Our target is an MmcQ/YjbR family DNA-binding protein from an unclassified Pelagibacterium, or possibly one domain of it.

Here is the target's sequence: MTWEELVALALSFPGVVESTSYGTPAIKLGTKFLLRLREPDIIALQRPSMDERDMLLEVEADLFFITDHYRDYPYVLVRLDNLAPDHFRSLFETIWREKATKAQLAAYKSQ

And here is the starting nanobody, numbered sequentially along its chain: DVQLVESGGGLVQPGGSLRLSCAASESSIRFYFMAWYRQGPGEQRELVAVISYRGKTKYADSVKGRFTISRDNAKNMVYLLMSNLRPEDTAVYYCNRLFQGPWGQGTQVTVSS

Computed backbone of the complex, before any changes:
């Protein structure tokens, strides 16, 4: 998928906004960081826990990776060219739902 | 929100087999990692098996070679085929999206002579 497709998908979720983080494009839920475009073709995507992050790295090792910087933080790196839009949507919904308010969850449910 | 209902549990003798089913409704599970968990008497819930949306699997060491997780995305279903059952497999079994709640009622598996 492209970054533009990713942004359009992410903005369909209640409370999600475009932003920047350390000079790169980012997606946030209000002020809460969710993901950023780390390189032109790679995103850093927050995960709900270290356990879930480690499972993705183990089970889908040909898709997800990390650098040493992320060893102790609940993030995965993924190339946009290797990421299907519906797979991104499921990964994004999981972290969005973990951080969403009750009002945002209700708004999403009624869509 | 996805709604998940577990079924197929029962009383079985050691060495027996059971097939658990997990029926999802209200939303598709097609693009999610799905998992089976179990909770034995007085124990914490533990992860038993995982299946990615691409069909890749991982098992707890205690069930490797005996249990098989599978999915049917067209029917919005997940299965756990349990073979060569042992008394220590006795537990309430739960299905869910990986590391997510809330939890259903589960389905009881009892392995006893």
């Amino acid at each position: 998928m492209t970054w533009e497709e990713l942004v359009a998908l992410a903005l369909s979720f209640p409370g999600v906004v475009e932003s920047t983080s350390y000079g790169t494009p980012a997606i946030k839920l209000g002020t809460k960081f969710l993901l950023r475009l780390r390189e032109p073709d790679i995103i850093a995507l927050q995960r709900p826990s270290m356990d879930e992050r480690d499972m993705l790295l183990e089970v889908e090792a040909d898709l997800f990776f990390i650098t040493d910087h992320y060893r102790d933080y609940p993030y995965v790196l993924v190339r946009l060219d290797n990421l299907a839009p519906d797979h991104f949507r499921s990964l994004f919904e999981t972290i969005w739902r973990e951080k969403a308010t009750k009002a945002q969850l209700a708004a999403y449910k009624s869509q | 929100d996805v709604q998940l209902v577990e079924s197929g549990g029962g009383l079985v003798q050691p060495g027996g087999s059971l097939r658990l089913s997990c029926a999802a409704s209200e939303s598709s599970i097609r693009f999610y990692f799905m998992a089976w968990y179990r909770q034995g008497p007085g124990e914490q819930r533990e992860l038993v098996a995982v299946i990615s949306y691409r069909g890749k699997t991982k098992y707890a060491d205690s069930v490797k070679g005996r249990f098989t997780i599978s999915r049917d995305n067209a029917k919005n279903m997940v299965y756990l085929l349990m073979s060569n059952l042992r008394p220590e497999d006795t537990a309430v079994y739960y299905c869910n999206r990986l590391f997510q709640g809330p939890w259903g009622q589960g389905t009881q598996v009892t392995v006893s002579s």

Every structure and binding effect we discuss is computed from models, not measured.

Trial 1 is F33I, in the binder's CDR1, and under this replacement, predicted affinity holds steady. F33 lies against the target's L56, V59 and E60, while the smaller isoleucine reaches only L56. The binder's S52 and Y53 pick up contacts on that same patch, which may compensate. We keep the starting design.

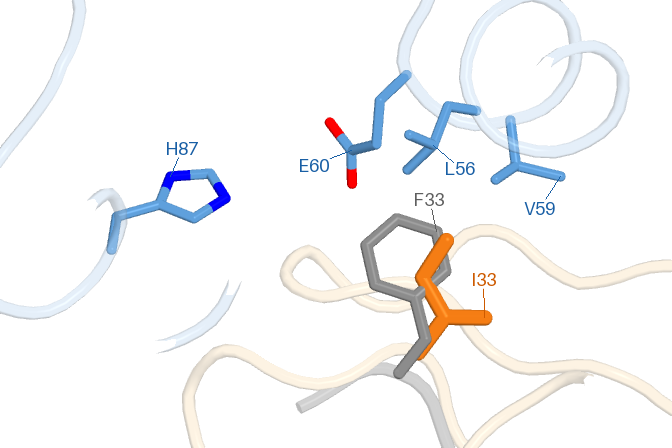
F33I near the target's L56, V59, E60 and H87, with the old side chain gray, the new one orange and the target's residues blue. Here and below, any dashes link polar atoms that lie close in one sampled model; the description keeps to bonds found in a majority of the models.

Trial 2 is R54E, in CDR2. This variant's modelled grip is no tighter or looser than before. Arginine forms salt bridges with the target's E60 and D62, and glutamate merely rests against E60. We might expect a penalty for reversing the charge, so those bridges may be worth little, or new packing by the binder's F33 and Y53 may offset their loss. Arginine stays.

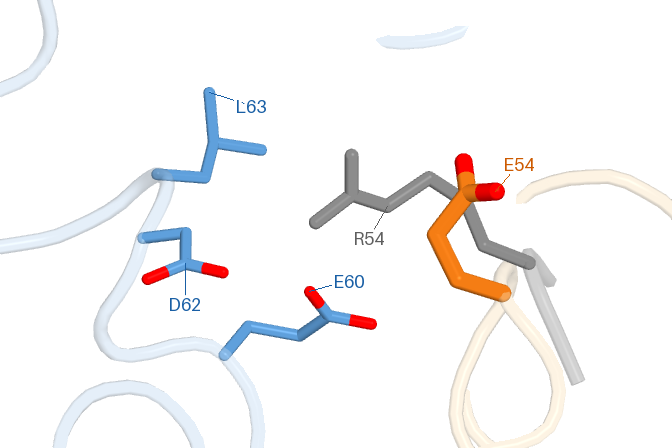
R54E beside the target's E60, D62 and L63.

Trial 3 pairs Y32F with K58Q. The short version: likely much worse binding. The tyrosine had donated a hydrogen bond to the target's E93, and the lysine had paired with its E58. Phenylalanine lacks the hydroxyl and glutamine lacks the charge, but the variant finds no reliable pose, so we cannot tell which loss matters. Neither replacement is kept.

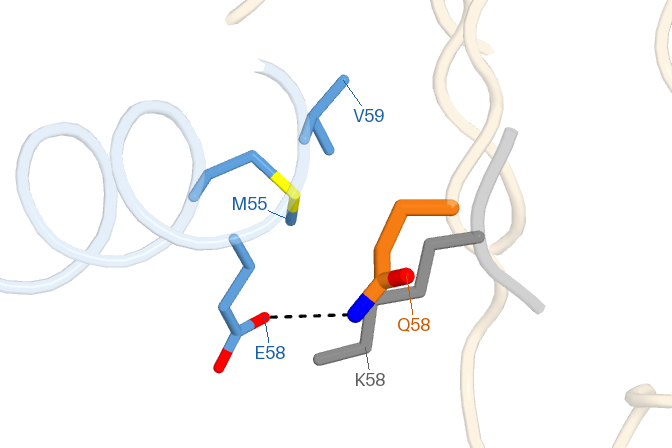
K58Q with the target's M55, E58 and V59.

Trial 4 is F31G, in CDR1. Probably, it leaves the binder holding the target more tightly. The ring's contact with the target's D86 goes, but the backbone hydrogen bond to its S90 survives. The binder's R30 now rests on D86, and the binder's R97 gains a salt bridge with the target's E93. Removing bulk may let these charged neighbours settle in. This becomes the best design so far.

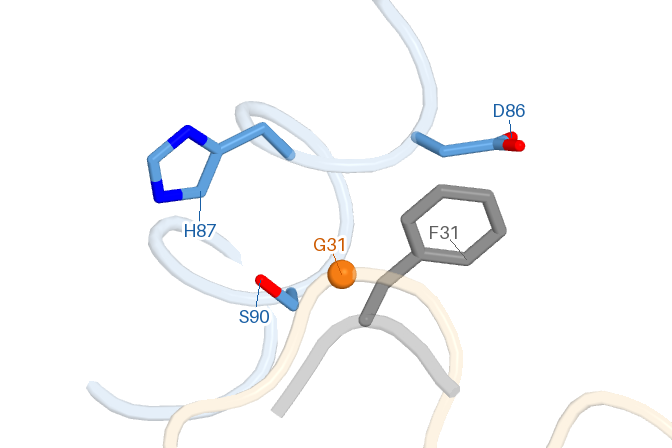
F31G near the target's D86, H87 and S90.

Trial 5 adds K56I and K58I to that design, and predicted affinity drops sharply. Both isoleucines touch the target's V59, but the lysines' salt bridges to its D62 and E58 are gone. Hydrophobic contact seems a poor substitute for charge along this acidic stretch, though we cannot divide the cost between the positions. Both lysines stay.

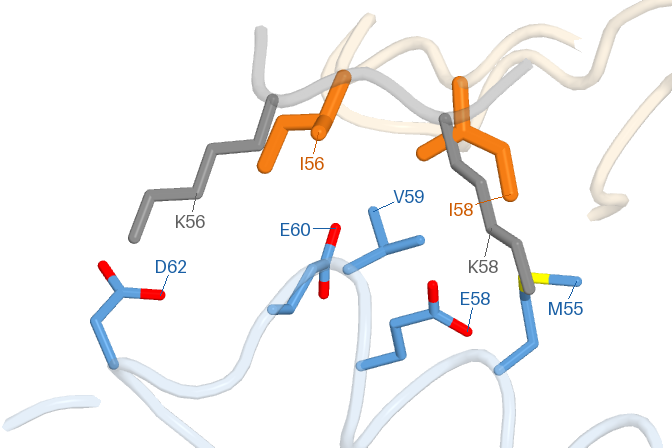
K58I and K56I along the target's M55, E58, V59, E60 and D62.

Trial 6 combines S52N and Y53W, and the modelled grip is far looser than before. Asparagine keeps serine's hydrogen bond to the target's E60. Tryptophan gains a hydrogen bond to the target's H87 but gives up tyrosine's contact with A84, and the binder's R54 loses its salt bridge to E60. Two larger neighbours may crowd the loop. We drop the pair.

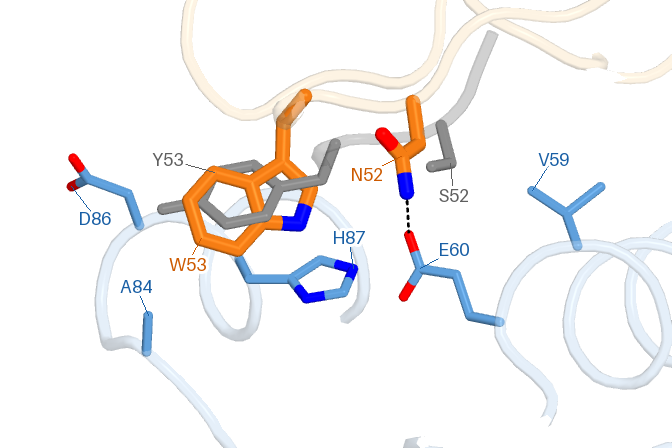
Y53W and S52N among the target's V59, E60, A84, D86 and H87.

Trial 7 is Y53S. In short, likely no change in binding. The tyrosine lies against the target's A84 and H87, and serine trades that packing for a hydrogen bond to H87. Apparently a small polar group can stand in for the ring. With nothing gained, we keep tyrosine.

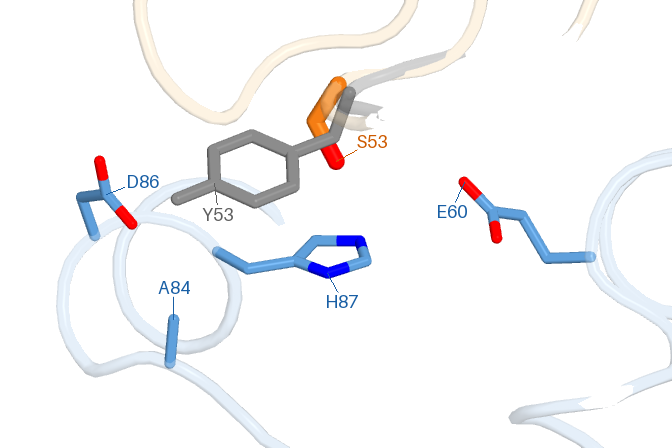
Y53S with the target's E60, A84, D86 and H87.

Trial 8 is R30K, in CDR1, which probably leaves the binder holding on just as tightly. Arginine rests against the target's D86, and lysine does the same while adding a salt bridge. Either positive side chain seems to suit this acidic neighbour, and we stay with arginine.

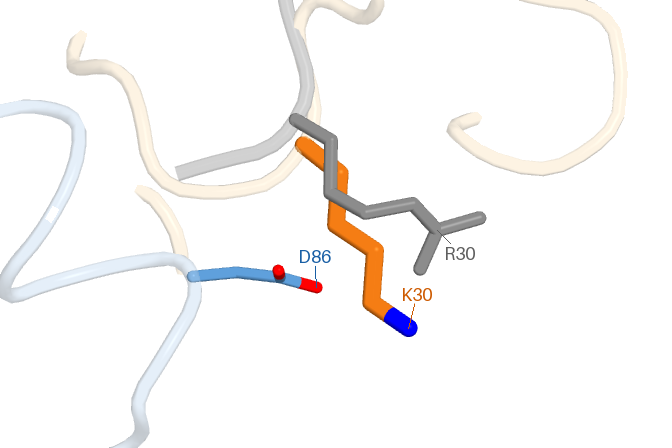
R30K next to the target's D86.

Trial 9 brings in S52T and R54N, and computed affinity goes down a long way. Threonine touches the target's V59 instead of hydrogen bonding to E60, while asparagine only grazes E60 and loses arginine's salt bridges. Since R54E gave up those bridges without a predicted cost, suspicion falls on position 52, although this pair cannot prove it. Neither goes forward.

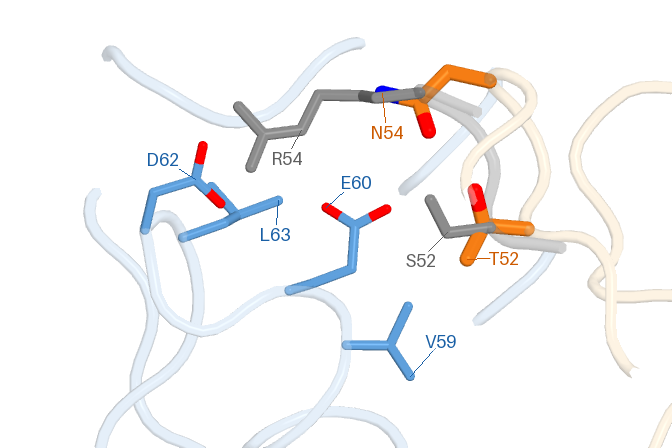
S52T and R54N near the target's V59, E60, D62 and L63.

Trial 10 is Y32L, and its predicted grip is looser than before. Tyrosine lies on the target's S90 and hydrogen bonds to E93, whereas leucine makes no lasting contact. The binder's R97 also loses its bridge to E93. This polar surface appears to need tyrosine's reach and hydroxyl, so we retain it.

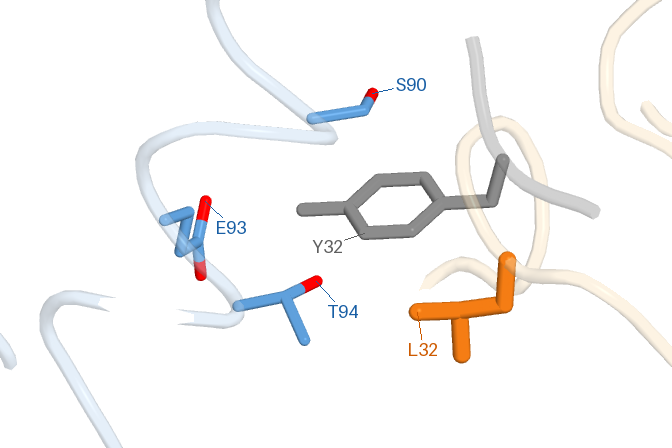
Y32L facing the target's S90, E93 and T94.

Trial 11 pairs S28T with F33Y. The short version: likely no change in binding. Position 28 stays out of steady contact with either side chain. Tyrosine at 33 adds hydrogen bonds to the target's E60 and H87, but loses touch with V59, and the binder's S52 loses its own bond to E60. The gains and losses may simply cancel, and the best design so far stands.

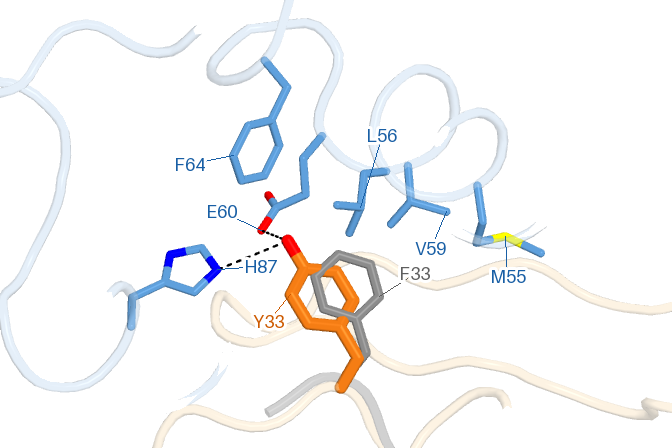
F33Y among the target's M55, L56, V59, E60, F64 and H87.

Trial 12 combines Y32R with F99Y, in CDR3. Probably, they leave the binder holding the target far less tightly. Y32's contacts with the target's S90 and E93 are at stake, as is F99's packing against its D51, E52 and M55. No dependable pose emerges, so we have no new contacts to explain the loss. Both are discarded.

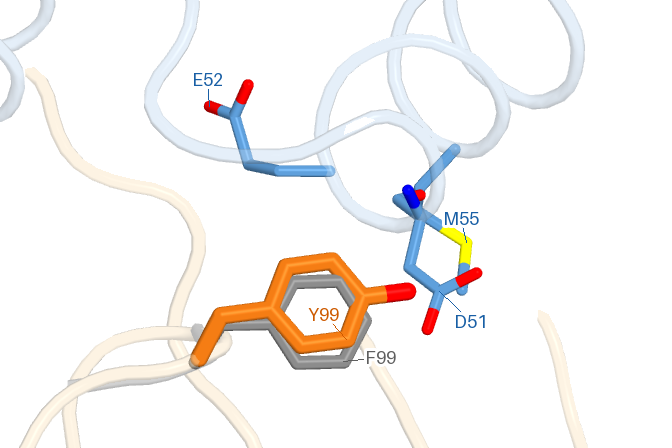
F99Y laid onto the earlier design's pose, with the target's D51, E52 and M55.

Trial 13 is S52N alone, and predicted affinity falls steeply. Asparagine still hydrogen bonds to the target's E60, but no longer packs against it. The binder's F33 also loses E60, and its Y32 loses the target's S90. This suggests a tight site where extra bulk disturbs the neighbours, and it could account for much of trial 6. Serine stays.

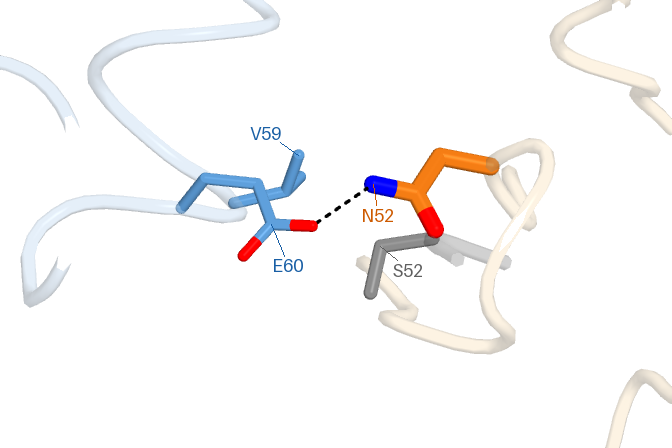
S52N beside the target's V59 and E60.

Trial 14 is S52D with Y53V, and the computed grip is much looser than before. There is no trustworthy pose to inspect. Aspartate would put a larger, negative group where serine bonds to the target's E60, and valine can offer the target's H87 neither a ring nor a hydroxyl. Either could contribute, and we keep neither.

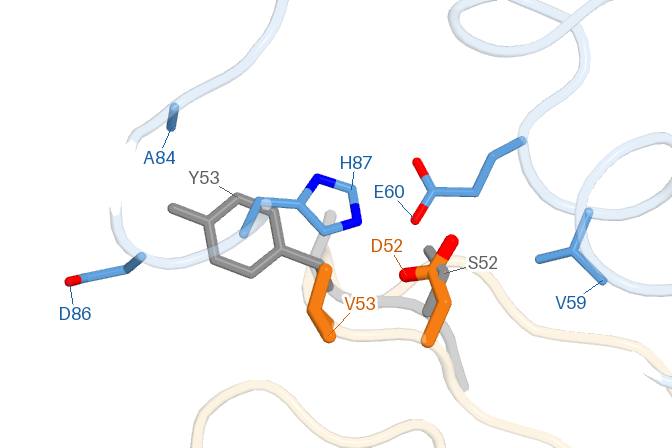
Y53V and S52D with the target's V59, E60, A84, D86 and H87.

Trial 15 pairs R54Y with G55D. In short, likely better binding. Position 54 gives up its salt bridges to the target's E60 and D62, still packs against E60, and gains a backbone hydrogen bond to it. Position 55 has no steady contact before or after. The loop may sit more favorably, but we cannot credit either replacement alone. Both enter the best design so far.

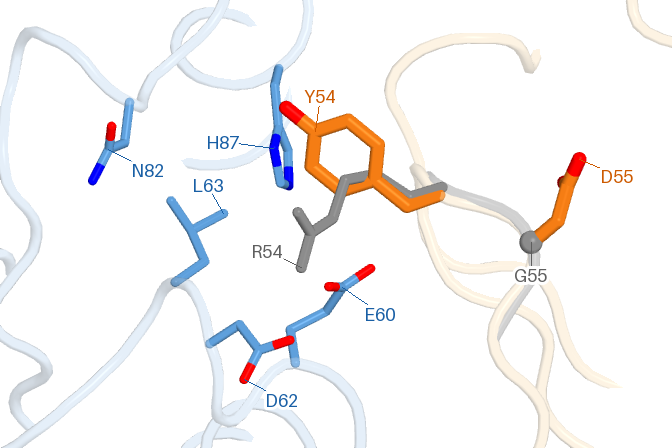
R54Y and G55D near the target's E60, D62, L63, N82 and H87.

Trial 16 adds G31K and K58V, which probably leave the binder holding on much less tightly. Lysine at 31 keeps the backbone bond to the target's S90, but brings positive charge close to its R89, and the binder's R30 loses its salt bridge to D86. Valine at 58 preserves the packing but cannot pair with the target's E58. Both look electrostatically unfavorable, and we set them aside.

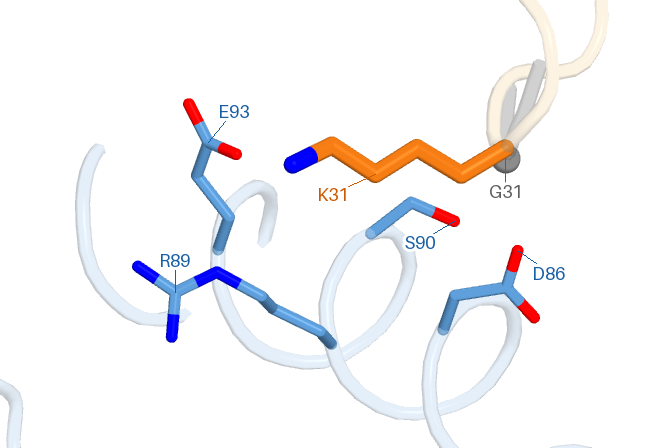
G31K among the target's D86, R89, S90 and E93.

Trial 17 is Y53K, and under it, predicted affinity goes down sharply. By now the tyrosine lies against the target's A84, D86 and H87 and hydrogen bonds to D86. The lysine variant has no convincing pose. Serine was tolerated in an earlier design, so the trouble may be the long, charged side chain more than the missing ring. Tyrosine stays.

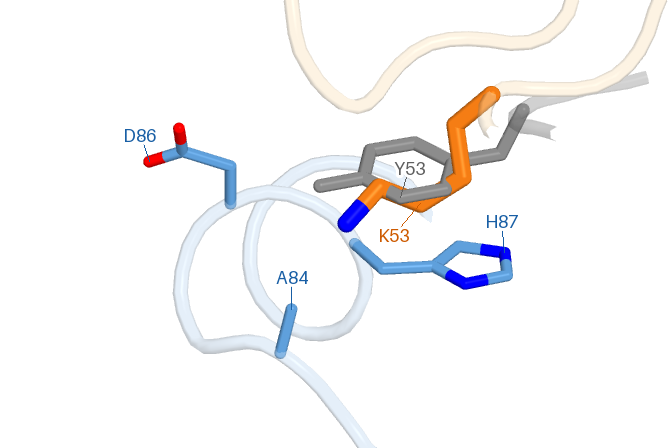
Y53K with the target's A84, D86 and H87.

Trial 18 is F33W, and this variant's modelled grip is tighter than before. Tryptophan keeps phenylalanine's contacts with the target's L56, V59 and E60, extends to M55, and hydrogen bonds to H87. Isoleucine and tyrosine each gave up part of that patch, so the advantage may come from covering it fully while adding a polar bond. The binder's Y54 loses its backbone bond to E60, but this becomes the best design so far.

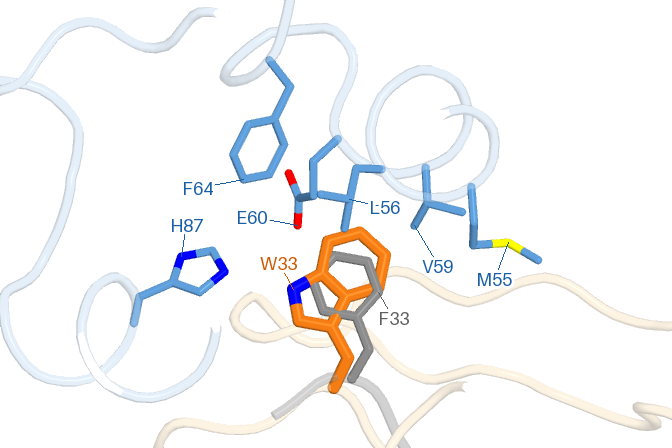
F33W among the target's M55, L56, V59, E60, F64 and H87.

Trial 19 is L98K, in CDR3. The short version: likely worse binding. Leucine sits against the target's M55, which lysine hardly reaches, and the binder's W33 loses M55 too. Despite the acidic residues nearby, this spot seems to prefer a hydrophobic side chain. We keep leucine.

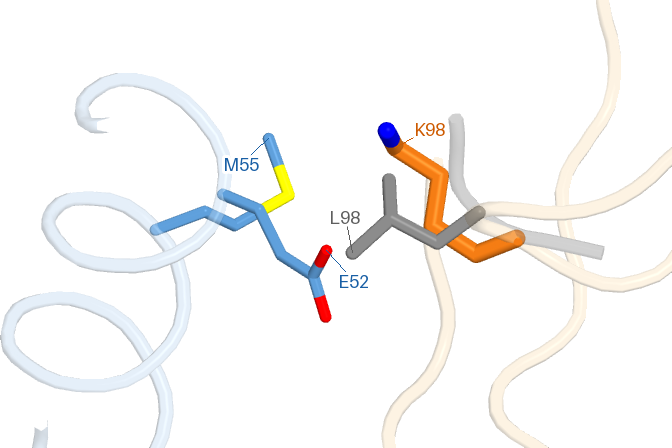
L98K near the target's E52 and M55.

The best design overall is therefore the one from trial 18, carrying F31G, F33W, R54Y and G55D. It has a confidently modelled interface and is predicted to bind far better than the start.

Here is its sequence: DVQLVESGGGLVQPGGSLRLSCAASESSIRGYWMAWYRQGPGEQRELVAVISYYDKTKYADSVKGRFTISRDNAKNMVYLLMSNLRPEDTAVYYCNRLFQGPWGQGTQVTVSS

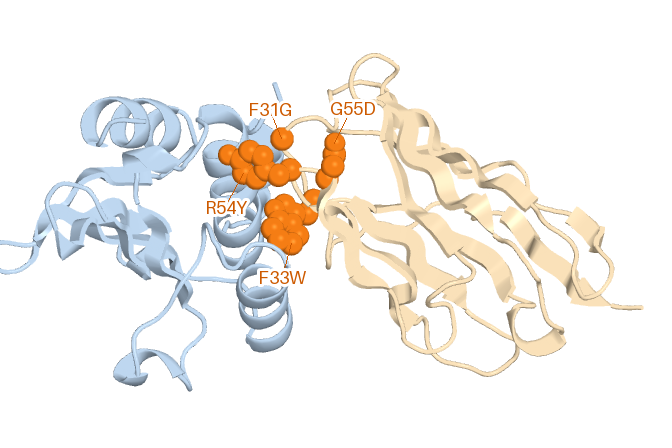
The whole final complex, with the target pale blue, the binder pale orange and the side chains that differ from the start as orange spheres.

So what does this target want? The predictions favor hydrophobic cover over its M55, L56 and V59, with tryptophan at binder position 33 and leucine at 98, alongside the retained V50 and F99. They also favor well-placed hydrogen bonds: a small serine at 52 for the target's E60, and tyrosine at 32 for its E93. Position 53 accepts tyrosine or serine beside the target's H87. Glycine at 31 seems to leave room for arginine or lysine at 30 to meet the target's D86.

Lysines at binder positions 56 and 58 look worth keeping for the target's E58, E60 and D62, although they were only ever replaced in paired changes. Position 54 needs no positive charge, and tyrosine there is favored together with aspartate at 55.

The predictions argue against enlarging 52, putting leucine at 32, or putting lysine at 53 or 98, and more tentatively against positive charge at 31, near the target's R89. Acidic as this surface is, the models favor side chains that fit their own spot over simply adding positive charge.